# Substitutions in a minibinder against ketohydroxyglutarate aldolase

The target was ketohydroxyglutarate aldolase from Geodermatophilaceae.

Target sequence: MTHVSVTVDDGHLSALDGVVQGLRARGMQVDQVLDGLGIITGSVPPGTLGALSGVAGVVSVDEQLSHRVPPPDAPVQ

Starting binder: SLYMQMLIILEKQFGSEEAARFFRRKVLEDHGLGPDDEPTADQQLKTFQKHENYYRAMPEGDRRYNILAKRLRSAAKRENQ

Here is the predicted structure of the unmutated complex.
């Protein structure tokens, strides 16, 4: 799975549910909907990132391959 | 909340818990807020802009900074409505 952040255009900020459904239909596992920022986070199977750009309301899709979020089992300091 | 959303995206987009902790520390310090206080969108925008060079220096920092600053500005306008 490739971790991604999807930026939604200003015109769809009041209709994020529809954007989320479109992203899920294209294979995105949606983790969080950041409705105050108009950003949807999650992951996609390898090679499906381009399909997300075709969803109505999507301005950009950003990969996080170089900056993976670590699991919550990080060592205690 | 918008504040929690900022902390989440800073970690995910900048790939660093440090970026999220930096923002949390600075927004509370810059505006005299306690750990239980919720910063407004305007307070978050002001702090984010004050430390612009920190975020722009990161990978893809210019583009990611510009997106988030725009969204904070929009959120601040909504809160002033």
């Amino acid at each position: 799975m490739t971790h991604v952040s999807v930026t939604v255009d200003d015109g769809h900020l009041s209709a994020l549910d529809g954007v989320v459904q479109g992203l899920r239909a294209r294979g995105m596992q949606v983790d969080q909907v950041l409705d105050g920022l108009g950003i949807i986070t999650g992951s996609v199977p390898p090679g499906t990132l381009g399909a997300l750009s075709g969803v109505a309301g999507v301005v950009s899709v950003d990969e996080q391959l170089s900056h993976r979020v670590p699991p919550p089992d990080a060592p205690v300091q | 909340s918008l504040y929690m959303q900022m902390l989440i995206i800073l970690e995910k987009q900048f790939g660093s818990e440090e970026a999220a902790r930096f923002f949390r520390r600075k927004v509370l310090e810059d505006h005299g807020l306690g750990p239980d206080d919720e910063p407004t969108a305007d307070q978050q925008l002001k702090t984010f802009q004050k430390h612009e060079n920190y975020y722009r220096a990161m990978p893809e920092g210019d583009r990611r900074y510009n997106i988030l600053a725009k969204r904070l500005r929009s959120a601040a306008k909504r809160e002033n409505q």

All structures and binding effects here were computed rather than measured, and may be mistaken.

Step 1. I8V, in the binder's first helix, left predicted binding essentially unchanged, so the starting design remained the current lead. Isoleucine had rested against target Q32, while the shorter valine only grazed Q32 and L34. That packing apparently contributed little.

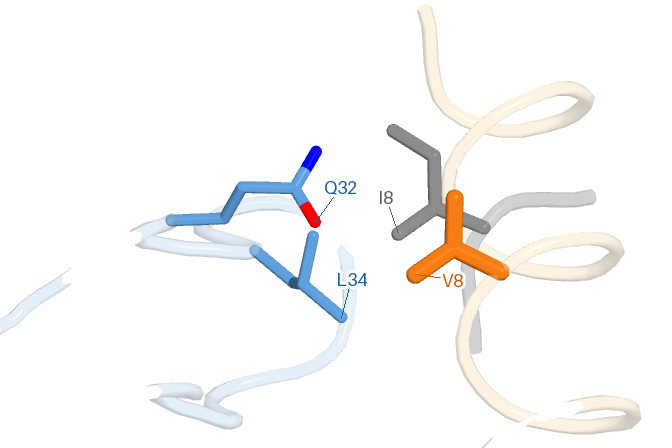
I8V beside target Q32 and L34, with the old side chain gray, the new one orange and target residues blue. Here and below, any dashes link polar atoms that lie close in one sampled model; the description keeps to bonds found in a majority of the models.

Step 2. R78L, in the fourth helix, scored level with the current lead and was not kept. Leucine could not replace arginine's hydrogen bond to the backbone of target G36. New packing elsewhere, including binder L68 against target L37, may have compensated.

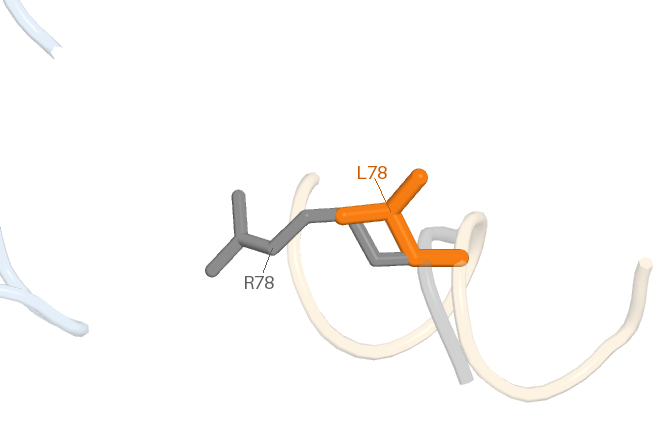
R78L, with the old binder laid onto the new pose.

Step 3. E11P, in the first helix, improved predicted binding and was carried forward. Glutamate had made no lasting contact, and proline only brushed target S66. Elsewhere, binder Q13 and S74 gained hydrogen bonds to target S5 and D10, respectively, and binder R64 settled against target L65, although binder K70 lost its salt bridge to D10. Proline restricts the backbone and may have reshaped the helix end favorably.

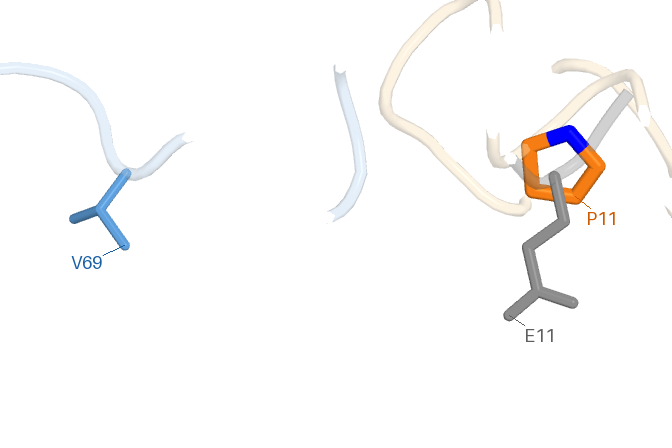
E11P, shown with target V69.

Step 4. With K12L, in the first helix, the modelled interaction got weaker. In the current lead, lysine lay against target Q64 while its backbone hydrogen-bonded to those of L65 and S66. Leucine exchanged all this for contact with target T41, suggesting that holding the target loop mattered more than added hydrophobicity.

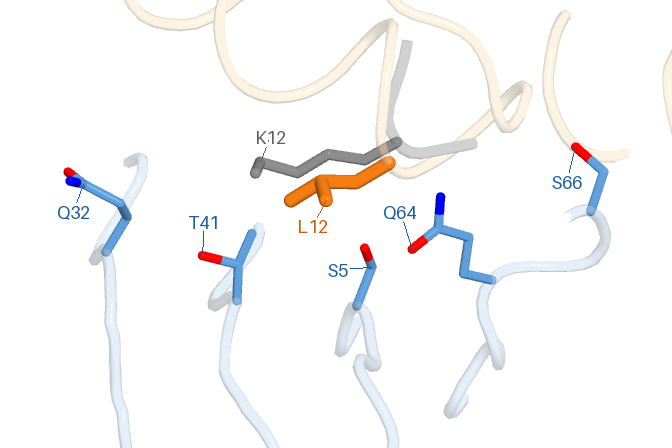
K12L among target S5, Q32, T41, Q64 and S66.

Step 5. Q5M, also in the first helix, underperformed the current lead in silico. Methionine preserved the packing against target L34 and L37 but lost glutamine's hydrogen bonds to D35 and the backbone of G36 and L37. This loop seemed to need a polar partner, and methionine's side chain cannot donate hydrogen bonds.

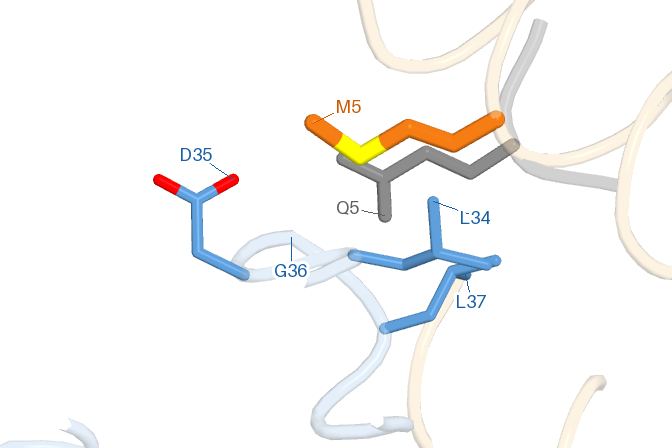
Q5M beside target L34, D35, G36 and L37.

Step 6. Q13M, near the end of the first helix, scored above the current lead and was retained alongside E11P. The hydrogen bond to target S5 gave way to light contact with S5 and L65, while binder L68 met target L37 and binder R78 met target L13. Methionine's own contacts hardly explained the gain, which may have come from better seating of the fourth helix.

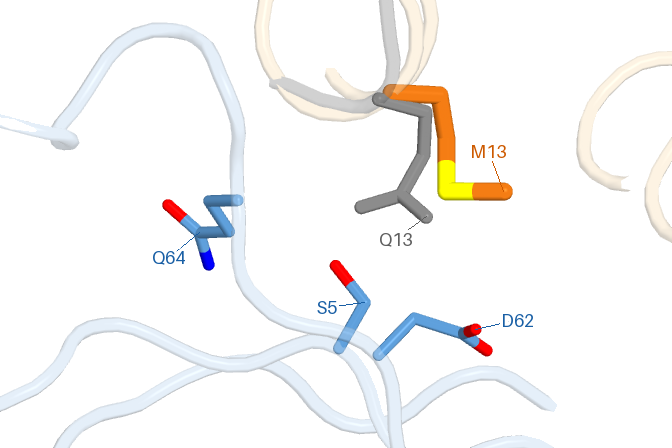
Q13M with target S5, D62 and Q64.

Step 7. G15L, in the loop after the first helix, sharply reduced predicted binding. Glycine had skimmed target L65 and S66. Leucine made a backbone hydrogen bond to S66, but the binder shifted, and its K12 and R64 lost their hydrogen bonds to the target backbone at L65 and E63. The turn probably depended on glycine's small size or flexibility.

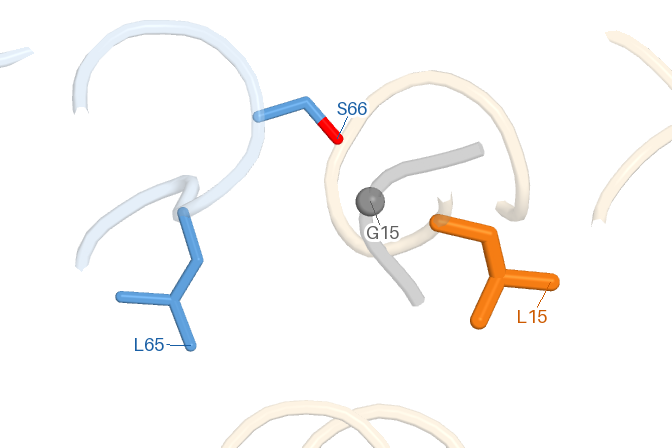
G15L next to target L65 and S66.

Step 8. I9T, in the first helix, made the design less likely to bind, by the model. Isoleucine had covered a hydrophobic patch formed by target L34, L37 and I39. The smaller threonine scarcely reached these residues, and its hydroxyl was presumably a poor match for their hydrocarbon side chains.

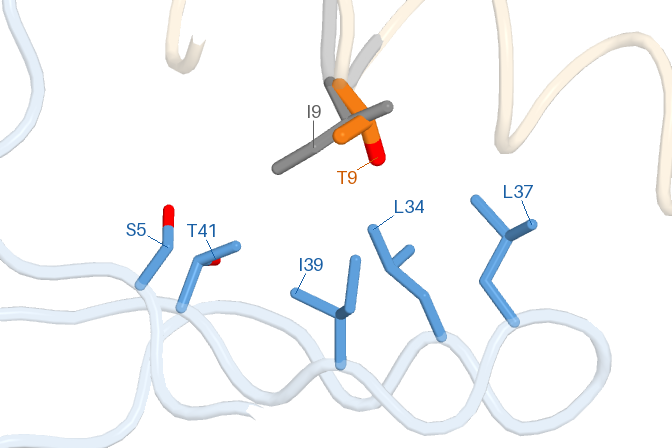
I9T among target S5, L34, L37, I39 and T41.

Step 9. L68E, in the fourth helix, scored far below the current lead. Leucine had leaned on target L37, whereas glutamate made only glancing contact with I39. A charge beside this hydrophobic patch was probably costly, since a carboxylate needs water or polar partners.

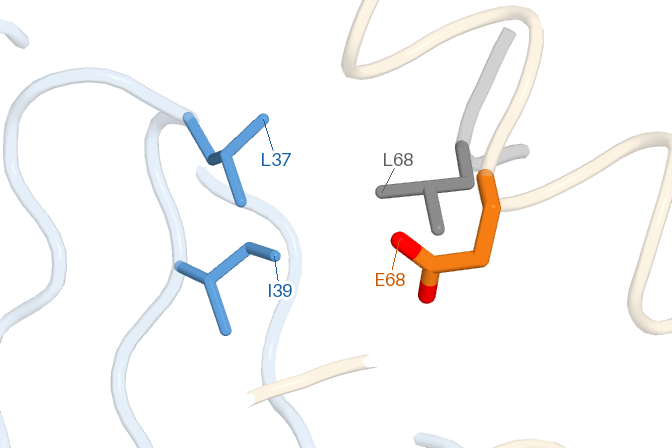
L68E near target L37 and I39.

Step 10. I9A, in the first helix, made the modelled interaction much weaker. Alanine's methyl group could not maintain isoleucine's packing with target L34, L37 and I39. The binder moved, and its K12 and R64 lost their hold on target L65. The decline from isoleucine through threonine to alanine suggested a need for nonpolar bulk.

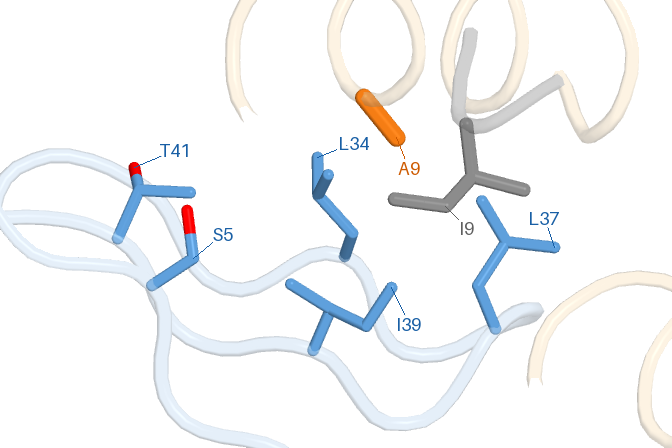
I9A among target S5, L34, L37, I39 and T41.

Step 11. F14D, at the end of the first helix, performed about as well as the current lead in silico and was not adopted. A faint contact with target L65 became a faint one with target R68. The binder shifted, losing contacts at target E63 and L65 but gaining others at Q32, T41 and S60, perhaps an even trade.

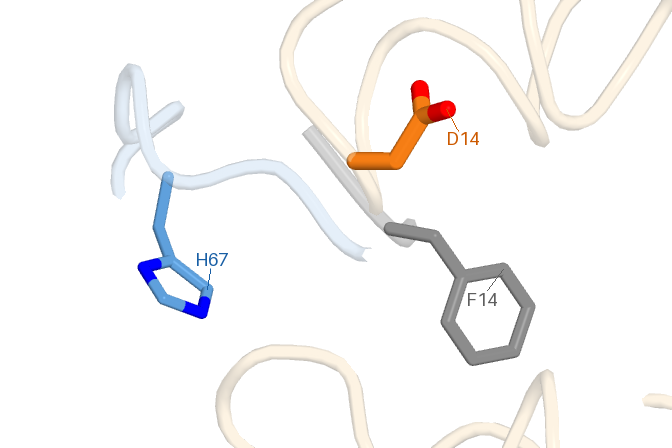
F14D near target H67, with the old binder laid onto the new pose.

Step 12. I8V, now on a first helix carrying P11 and M13, left predicted binding about the same, and isoleucine stayed. Both side chains sat against target L34, so the extra carbon again appeared dispensable.

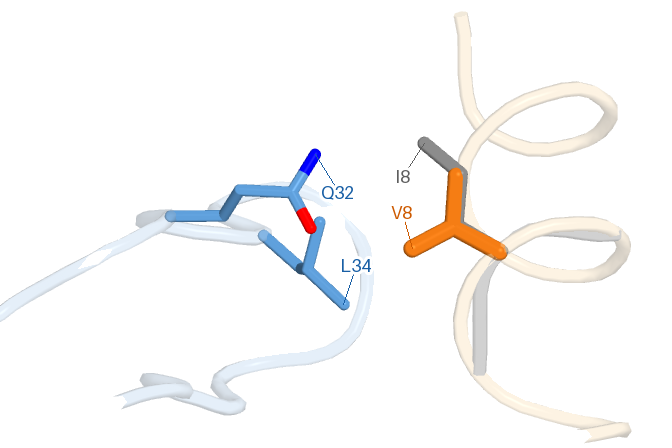
I8V with target Q32 and L34.

Step 13. R64L, in the fourth helix, left the design far less likely to bind, by the model. Arginine had hydrogen-bonded to the backbone of target E63 and lain against L65, while leucine kept only a marginal touch on L65. The site appeared to reward a long side chain with a hydrogen-bonding tip.

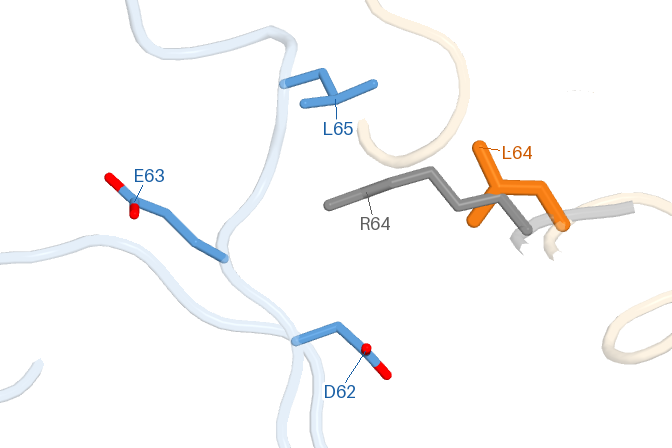
R64L beside target D62, E63 and L65.

Step 14. M13W, in the first helix, scored on a par with the current lead, which kept methionine. Where methionine had made little contact, tryptophan hydrogen-bonded to target S5 and pressed against S5, I39 and D62. However, binder K12 and R64 lost their contacts with target L65, possibly cancelling the benefit of the larger ring system.

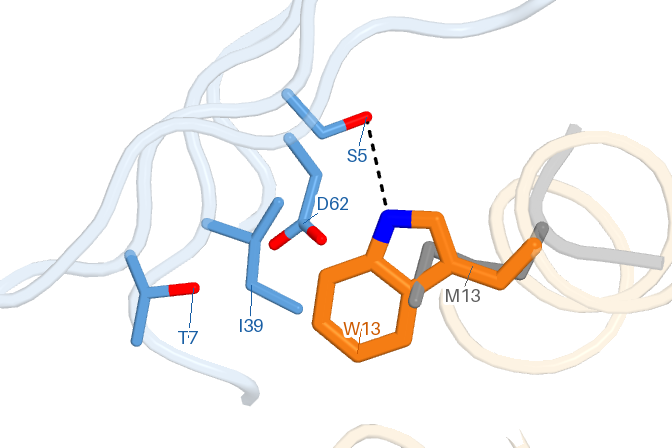
M13W among target S5, T7, I39 and D62.

Step 15. Y3L, early in the first helix, outperformed the current lead in silico and joined E11P/Q13M. Neither residue contacted the target consistently. Binder I8 regained target Q32, while binder L68 and R71 lost their packing with target L37 and T7, respectively. These contacts did not explain the gain, though an effect on the binder's own fold was possible.

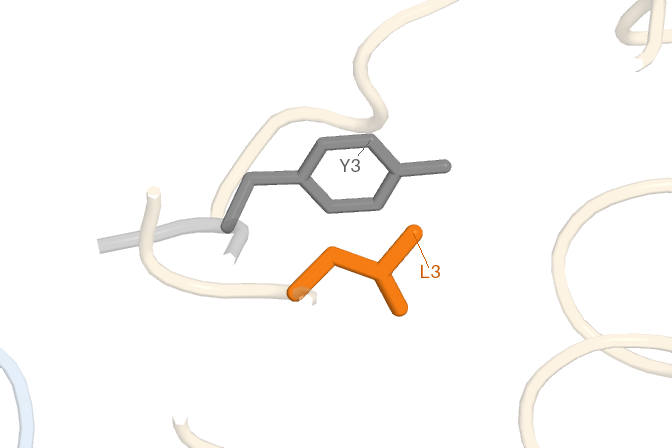
Y3L in close-up.

Step 16. After N53A, in the third helix, the modelled interaction held steady, and the substitution was not kept. Neither asparagine nor alanine had a stable contact with the target, consistent with a position outside the interface.

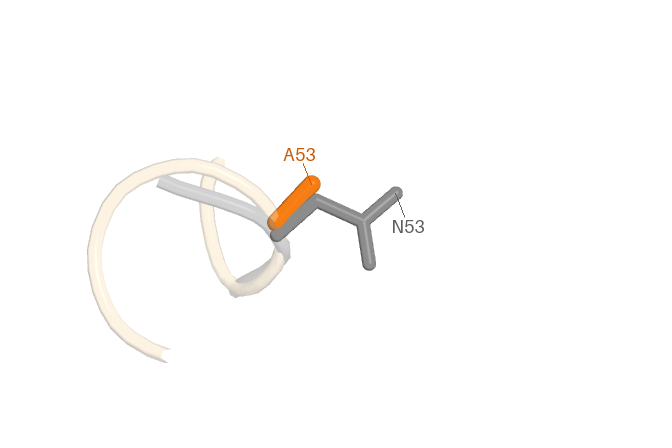
N53A in close-up.

Step 17. G15D, in the loop following the first helix, reduced predicted binding relative to the current lead. Aspartate made fuller contact with target L65 and S66 than glycine had, to no benefit. Since both a charged and a hydrophobic replacement fared worse, the likely problem was losing glycine's compactness or backbone freedom.

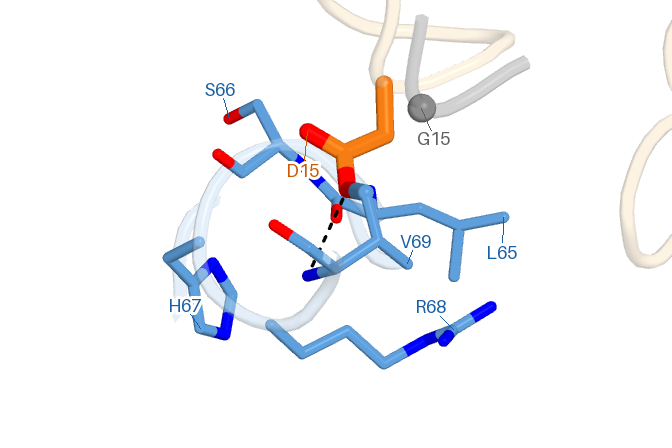
G15D alongside target L65, S66, H67, R68 and V69.

The best design overall carried Y3L/E11P/Q13M. It scored far above the start, and its interface was predicted with confidence.

Final binder: SLLMQMLIILPKMFGSEEAARFFRRKVLEDHGLGPDDEPTADQQLKTFQKHENYYRAMPEGDRRYNILAKRLRSAAKRENQ

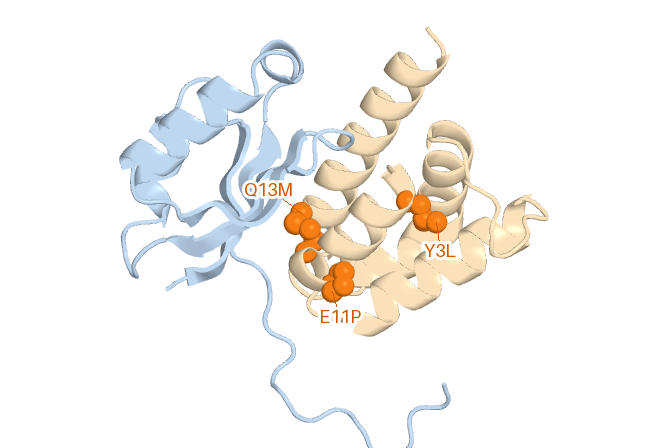
The final complex, with the target pale blue, the binder pale orange and side chains that differ from the start as orange spheres.

Against this target, the predictions favored covering the hydrophobic patch at L34, L37 and I39 while hydrogen-bonding to the nearby loops. That meant a bulky aliphatic residue at binder position 9, flanked by L2 and M6, and leucine rather than glutamate at 68. Binder Q5 supplied an amide for target D35 through L37, while the long, basic K12 and R64 held target E63 through L65. Binder R63 and R71 formed salt bridges with target D62 and D10, respectively, although neither was varied.

Around these contacts, the predictions favored leucine at binder position 3, proline at 11, methionine or tryptophan at 13 and glycine at 15. Positions 8, 14, 53 and 78 tolerated the substitutions tried. By the model, the changes to avoid were shrinking I9, placing a negative charge beside the hydrophobic patch, swapping Q5, K12 or R64 for nonpolar residues, and adding a side chain at G15.